Mutating a nanobody against the UPF0122 protein Teth39_1278

The target is Teth39_1278 from Thermoanaerobacter pseudethanolicus: MDDDFLFMTLLYDFYGALLTDKQREIFEMYYLNDYSLGEISELLDISRQGVYDTLKRAESSLEFFEEKLGLVKRHQEIMNKLDKIKKGIEIIRERERDPEILKIIEEIAREIEELNP

The starting binder is a nanobody (VHH) of 122 residues: QLQLVESGGGLVQPGGSLRLSCAASGFDIVLYSMAWVRQPHGKGLEYIATIREHGDRKWYSDSVKGRFTISRDNAKNTLYLQMNSLKPEDTAMYYCAKTDDSRGPNPKIDYKGQGTQVTVSS

Predicted complex (target, then binder):
Amino acid sequence: MDDDFLFMTLLYDFYGALLTDKQREIFEMYYLNDYSLGEISELLDISRQGVYDTLKRAESSLEFFEEKLGLVKRHQEIMNKLDKIKKGIEIIRERERDPEILKIIEEIAREIEELNP
Amino acid sequence: QLQLVESGGGLVQPGGSLRLSCAASGFDIVLYSMAWVRQPHGKGLEYIATIREHGDRKWYSDSVKGRFTISRDNAKNTLYLQMNSLKPEDTAMYYCAKTDDSRGPNPKIDYKGQGTQVTVSS
Repeated sequence: MDDDFLFMTLLYDFYGALLTDKQREIFEMYYLNDYSLGEISELLDISRQGVYDTLKRAESSLEFFEEKLGLVKRHQEIMNKLDKIKKGIEIIRERERDPEILKIIEEIAREIEELNP
Repeated sequence: QLQLVESGGGLVQPGGSLRLSCAASGFDIVLYSMAWVRQPHGKGLEYIATIREHGDRKWYSDSVKGRFTISRDNAKNTLYLQMNSLKPEDTAMYYCAKTDDSRGPNPKIDYKGQGTQVTVSS
């Protein structure tokens, strides 16, 4: 799997709503539906260069949004921290014998699962 | 003056490897899906592999899947084919091709080069 492809689709998950309608349409056709630039050009009746330029602008906008907002980076940091907390809770669950404390541990585990399904 | 110039062919023993290159001039390959096709002596063209404009999606014929790898360097305007575990039935003239259709095993070919000969023989 190409890391640039995965990263671009992740950026799209966070910022795709901020693209113009045309940018979003072309991005989805290319990245999500595997159309070629030539196929997009025919379907949308715009030049191949126009499709390419629009796609490059969409990609640049997504990268710019991440550069300024950092939502993907923050999400990844939160997921990493939740994973560490989940692992710690499992250690405590394995060693705890008090049924009242185990009930609290199960509640905490449930909350974490809701944040990191 | 569209030009596709294949190189890297030659004589190799079964089980060997070759890397083909295709230098493009007169157009930007970044705007097009690119493909390799081959023609065994006395036979028609056979589809090998396709790679879309950004290089992030690749398609292979069943006869080469797992053995051949298509790649591209858009900054150098160059297409590649890494061929491993070569068999006598891979003997053919290999052509680099510019296409308009990246979906499926039979892309429409706009233009192909003059080819480079690959011969697999003991």

The site includes the target's helical residues F5, Y30, L37, G38, E39, R48, Q49, Y52 and K56, and its loop residues M1, D2, D34, Y35 and S36. At the start, the binder's first binding loop, CDR1, rests V30, L31 and Y32 on the patch formed by target R48, Q49 and Y52. CDR2 residues 52 to 57 face target F5, Y30 and the stretch from D34 to L37, while CDR3 pairs D100 with target R48 and R103 with target E39. Numbering is sequential along each chain and follows no antibody scheme.

All structures and binding outcomes here are computed, not measured. Each step mutates the parent, meaning the best design so far, and is compared with it.

1. The binder bearing R52M, in CDR2, is predicted to engage the target less tightly than the parent does. The arginine forms a salt bridge with target D34, lies against target Y30 and hydrogen-bonds to that tyrosine's backbone. Methionine is long but offers neither a charge nor a hydrogen-bond donor. The mutant cannot be placed reliably on the target, so the cause of the loss is uncertain. R52 stays.

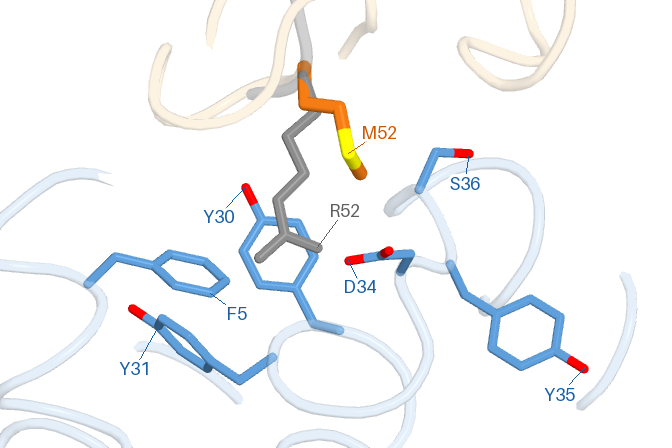
R52M is shown near target Y30, D34 and Y35, with the old side chain gray, the new one orange and target residues blue. Only one of the repeated predictions is pictured each time, with dashes for its possible hydrogen bonds; the text goes by what most predictions agree on, which may be fewer bonds.

2. After E53F, the binder is expected to hold on to the target more loosely than the parent does. The glutamate sits against target S36 and L37 and hydrogen-bonds to the L37 backbone. A phenyl ring cannot make that bond and may be too bulky here, though the model gives no dependable arrangement in which to check. The mutation is dropped.

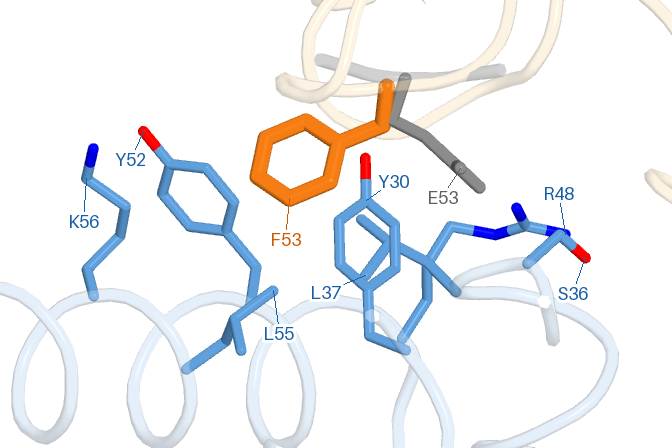
E53F is shown with target Y30, S36, L37 and Y52.

3. Together, H54G in CDR2 and S102G in CDR3 are predicted to be favorable for binding. The histidine leans on target Y30 and hydrogen-bonds to target Y30 and E59. Glycine keeps only the bond from its backbone to Y30, and binder D56 gains a hydrogen bond to the same tyrosine. At position 102, serine grazes target S36 and E39, and glycine just brushes S36. Glycine may relieve crowding or let a loop bend more easily, but neither mutation can be credited alone. Both pass into the new parent.

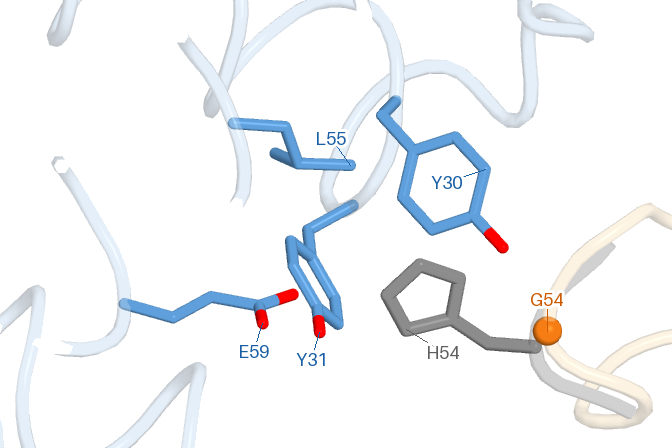
H54G is shown with target Y30, Y31, L55 and E59.

4. Per the model, D56I in CDR2 probably impairs recognition of the target. The aspartate contacts target F5 and hydrogen-bonds to target Y30, whereas isoleucine rests on target M1. Nearby, binder R52 loses its hold on target Y30, and binder E53 comes away from target S36. CDR3 gains polar contacts, but these apparently do not offset the disturbance in CDR2. The parent keeps D56.

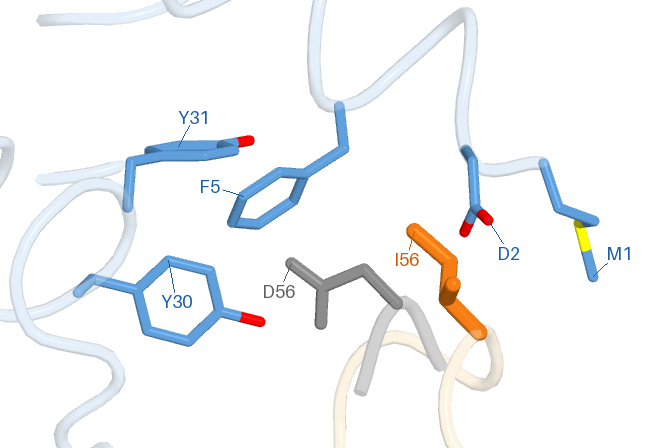
D56I is shown with target M1, F5 and Y30.

5. Per the model, R103S in CDR3 probably does not alter affinity for the target. The arginine lies along target Y35 and E39, forms a salt bridge with E39 and bonds to the backbone of target N33. Serine instead bonds to the backbone of target D34 and touches target S36. Meanwhile, the salt bridge to target R48 passes from binder D100 to D101. The exchanges seem to balance, and the parent is unchanged.

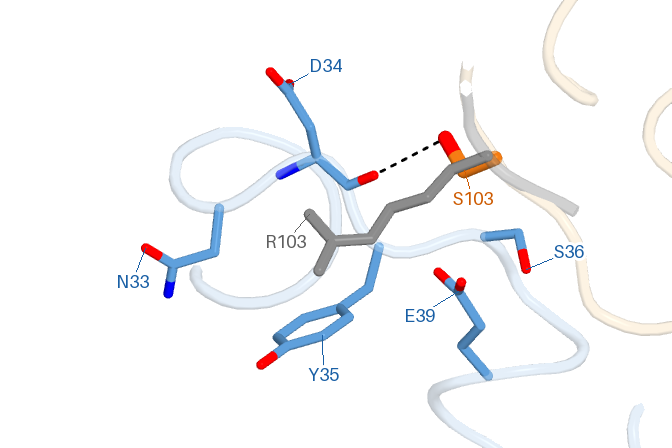
R103S is shown with target N33, D34, Y35, S36 and E39.

6. The binder bearing G55S, in CDR2, is predicted to engage the target more tightly than the parent does. The glycine makes no lasting contact, while serine, with its small hydroxyl side chain, hydrogen-bonds to target Y30. The loop's other contacts shift too: the binder E53 backbone now bonds to target Y30, the binder G54 backbone switches from Y30 to target K56, and binder D56 releases target F5 and Y30. The gain may come from this whole rearranged network. S55 is carried forward.

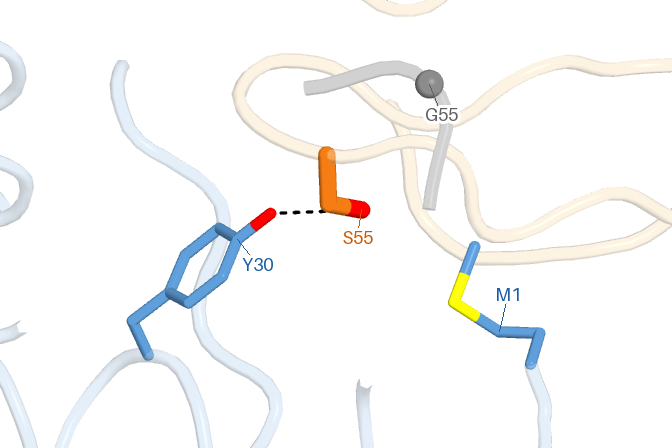
G55S is shown with target M1 and Y30, with the old binder laid onto the new pose.

7. After G54I, the modelled binder holds on to the target more loosely than the parent does. Isoleucine reaches target Y30, L37 and Y52, which looks like a good hydrophobic match. However, the backbone bond to target K56 disappears, as do the bond from binder R52 to the target Y30 backbone and the contact of binder E53 with target S36. The branched side chain may push the loop out of position. G54 stays.

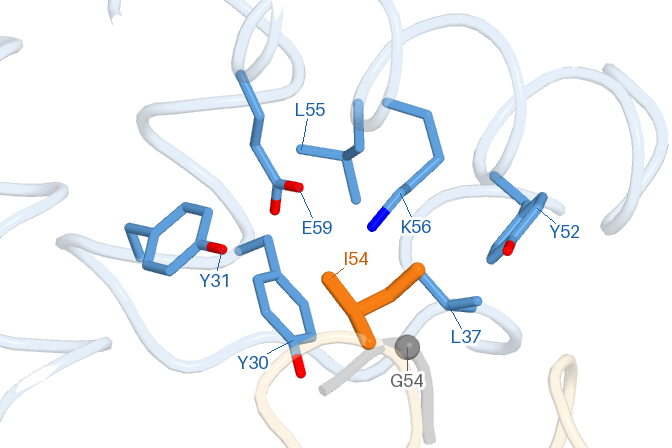
G54I is shown with target Y30, L37, Y52 and K56.

8. E53D is computed to be favorable for binding. Aspartate keeps the negative charge on a side chain one carbon shorter, and it repeats the glutamate's contacts: it nestles against target S36 and L37, bonds to the L37 backbone and uses its own backbone to bond to target Y30. Elsewhere, binder R103 gains a salt bridge with target D34 and contact with target S36, while binder R52 loses its bond to the Y30 backbone. The shorter reach may let neighboring residues settle better. D53 joins the parent.

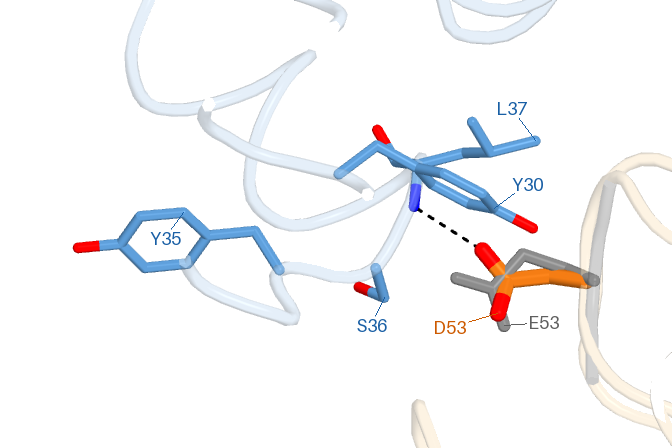
E53D is shown with target Y30, Y35, S36 and L37.

9. Per the model, G54V probably lowers affinity for the target. Valine meets target Y30, L37, Y52 and L55 but forfeits the backbone bond to target K56. Binder D53 loses its close fit with target L37, as does binder L31 with target R48 and Q49. Even this smaller branched side chain seems to make its contacts at the expense of others, and it is not kept.

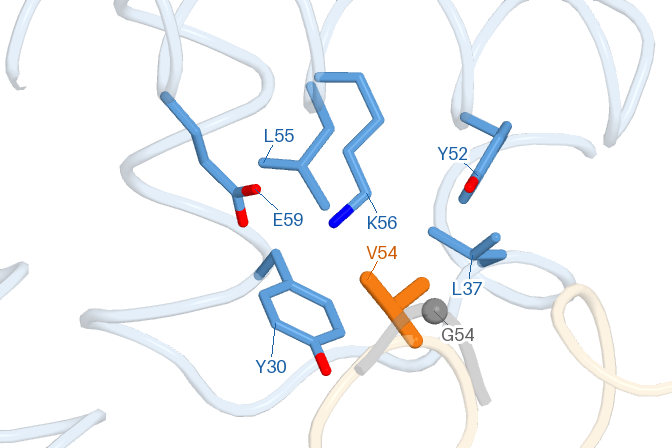
G54V is shown with target Y30, L37, Y52, L55 and K56.

10. The binder bearing R52Y is predicted to engage the target about as tightly as the parent does. In this parent, the arginine touches target Y30, pairs with target D34 and bonds to the backbone of target Y35. The new tyrosine finds no consistent partner, so the contacts do not readily explain the tolerance. The result does suggest that the salt bridge is dispensable in this background. With no gain, R52 remains.

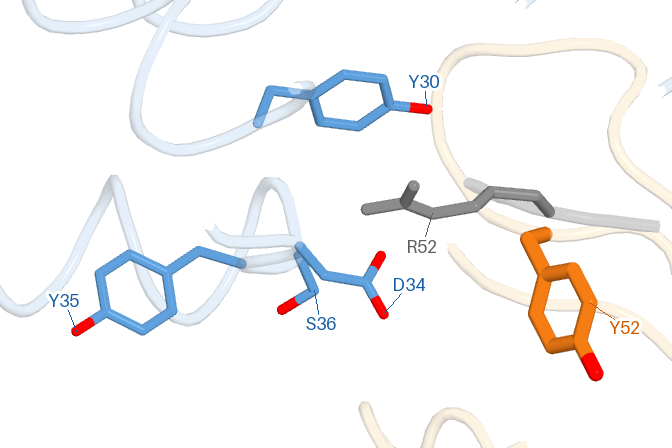
R52Y is shown with target Y30, D34, Y35 and S36.

11. After S55G and R103S, the binder is expected to hold on to the target about as tightly as the parent does. Glycine replaces the serine's hydrogen bond to target Y30 with one from its backbone. Serine at 103 gives up the salt bridges to target D34 and E39 but still hydrogen-bonds to D34. These substitute bonds may cushion the change, although the two mutations cannot be separated here. Neither is adopted.

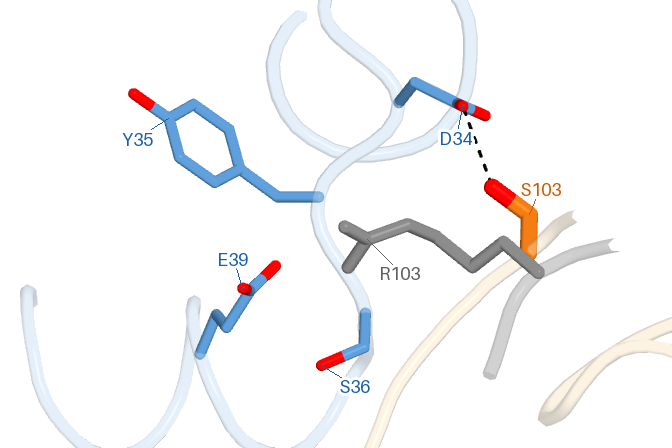
R103S is shown with target D34, Y35, S36 and E39.

12. S55F is predicted to be unfavorable for binding. Phenylalanine spreads over target D4, F5 and Y30, and its backbone maintains a bond to Y30. Yet the hydrogen bonds from binder G54 to target K56 and from binder Y32 to target R48 are lost. Making room for the ring plausibly shifts the binder enough to affect both CDR2 and CDR1. The parent keeps S55.

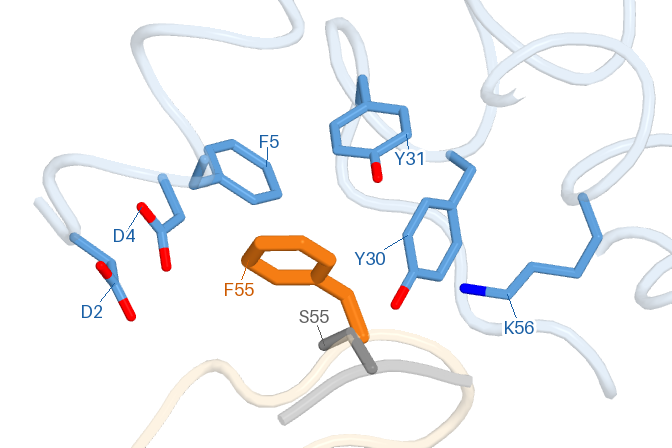
S55F is shown with target D4, F5, Y30 and K56.

13. Per the model, combining L31Y in CDR1 with R57E in CDR2 probably impairs recognition of the target. The tyrosine preserves the leucine's contacts with target R48, Q49 and Y52. The arginine only skims target M1, D2 and F5, and the glutamate settles against F5, bringing negative charge near the target's acidic N-terminus. Binder Y32 also loses its bond to target R48, and binder R103 loosens its grip on target D34. Either added bulk or reversed charge could be responsible, and both mutations are dropped.

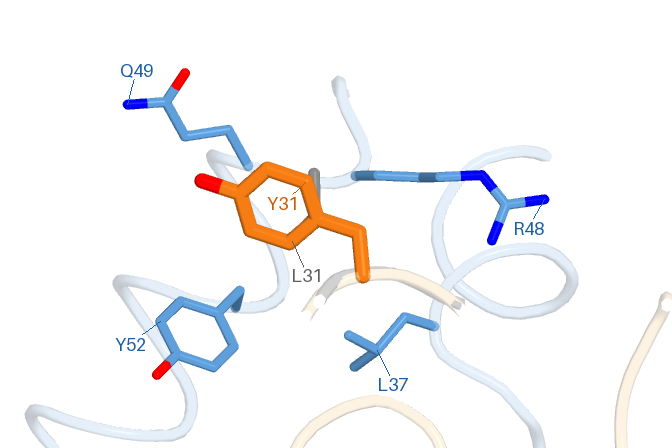
L31Y is shown with target L37, R48, Q49 and Y52.

14. Per the model, S33N in CDR1 together with P105E in CDR3 probably does not alter affinity for the target. Neither original residue stays in touch with the target. The asparagine only brushes target S36, and the glutamate remains unengaged. Small gains and losses occur elsewhere, but both positions appear peripheral. The parent is unchanged.

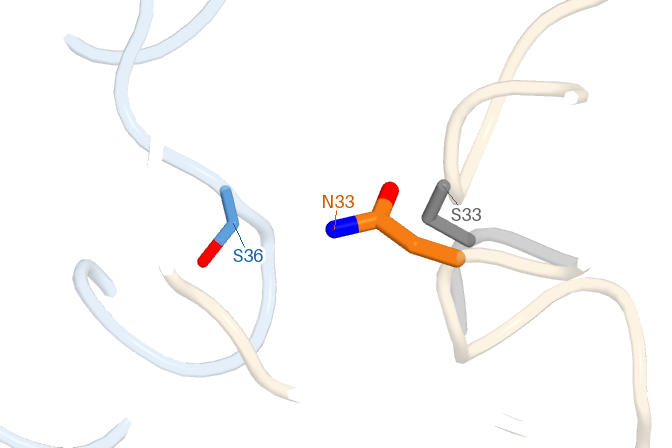
S33N is shown with target S36.

15. The binder bearing G54W is predicted to engage the target far less tightly than the parent does. Tryptophan contacts target Y30, L37, Y52, L55, K56 and E59, and hydrogen-bonds to target Y31 and E59. In exchange, the backbone bond to K56 goes, binder L31 leaves target Q49, binder Y32 loses its bond to target R48, and binder R52 no longer lies against target Y30. Extensive contact at one residue apparently cannot repay disruption across the interface. G54 stays.

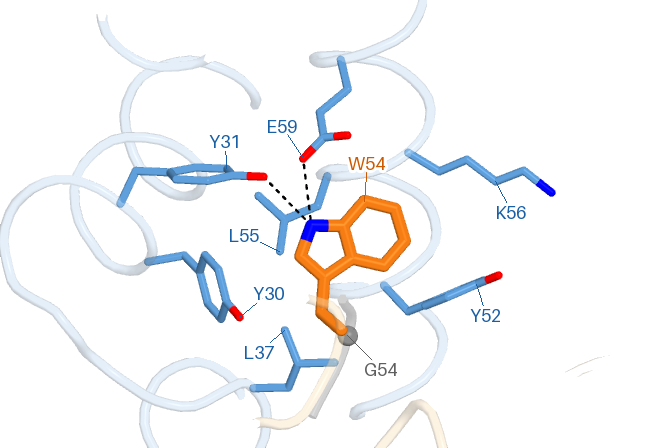
G54W is shown with target Y30, Y31, L37, Y52, L55, K56 and E59.

The best design is the parent established in step 8, carrying E53D, H54G, G55S and S102G. It is predicted to bind far better than the starting nanobody, with moderate confidence in the modelled interface.

Its sequence is: QLQLVESGGGLVQPGGSLRLSCAASGFDIVLYSMAWVRQPHGKGLEYIATIRDGSDRKWYSDSVKGRFTISRDNAKNTLYLQMNSLKPEDTAMYYCAKTDDGRGPNPKIDYKGQGTQVTVSS

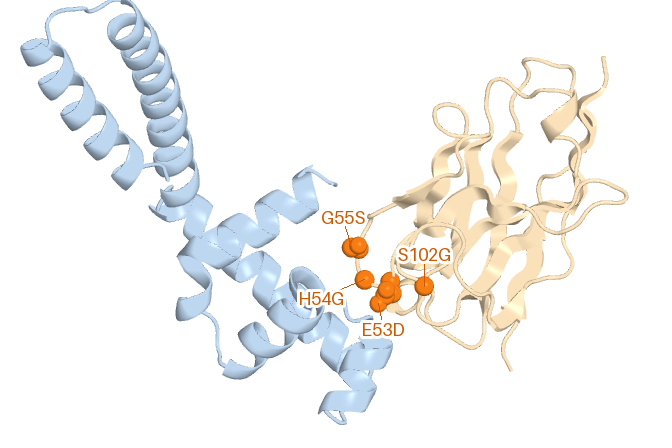
The final complex is shown with the target pale blue, the binder pale orange and the side chains that differ from the start as orange spheres.

The predictions favor a compact CDR2 that hydrogen-bonds to target Y30, L37 and K56, largely through backbone atoms on one side or the other. That means a short acidic side chain at binder position 53, glycine at 54 and a small residue at 55, where serine improves on glycine as a single mutation. Around this core, binder V30, L31 and Y32 supply nonpolar and aromatic surface for target R48, Q49 and Y52, while binder D101 pairs with target R48. Binder R52 and R103 complement target D34, and R103 also reaches target E39, although tyrosine at 52 and serine at 103 are each tolerated.

The predictions disfavor branched or aromatic side chains at binder position 54, tryptophan above all, as well as phenylalanine at 53 or 55, isoleucine at 56, methionine at 52, and L31Y combined with R57E. On this surface, they favor preserving the fit of a small, polar loop over adding hydrophobic bulk.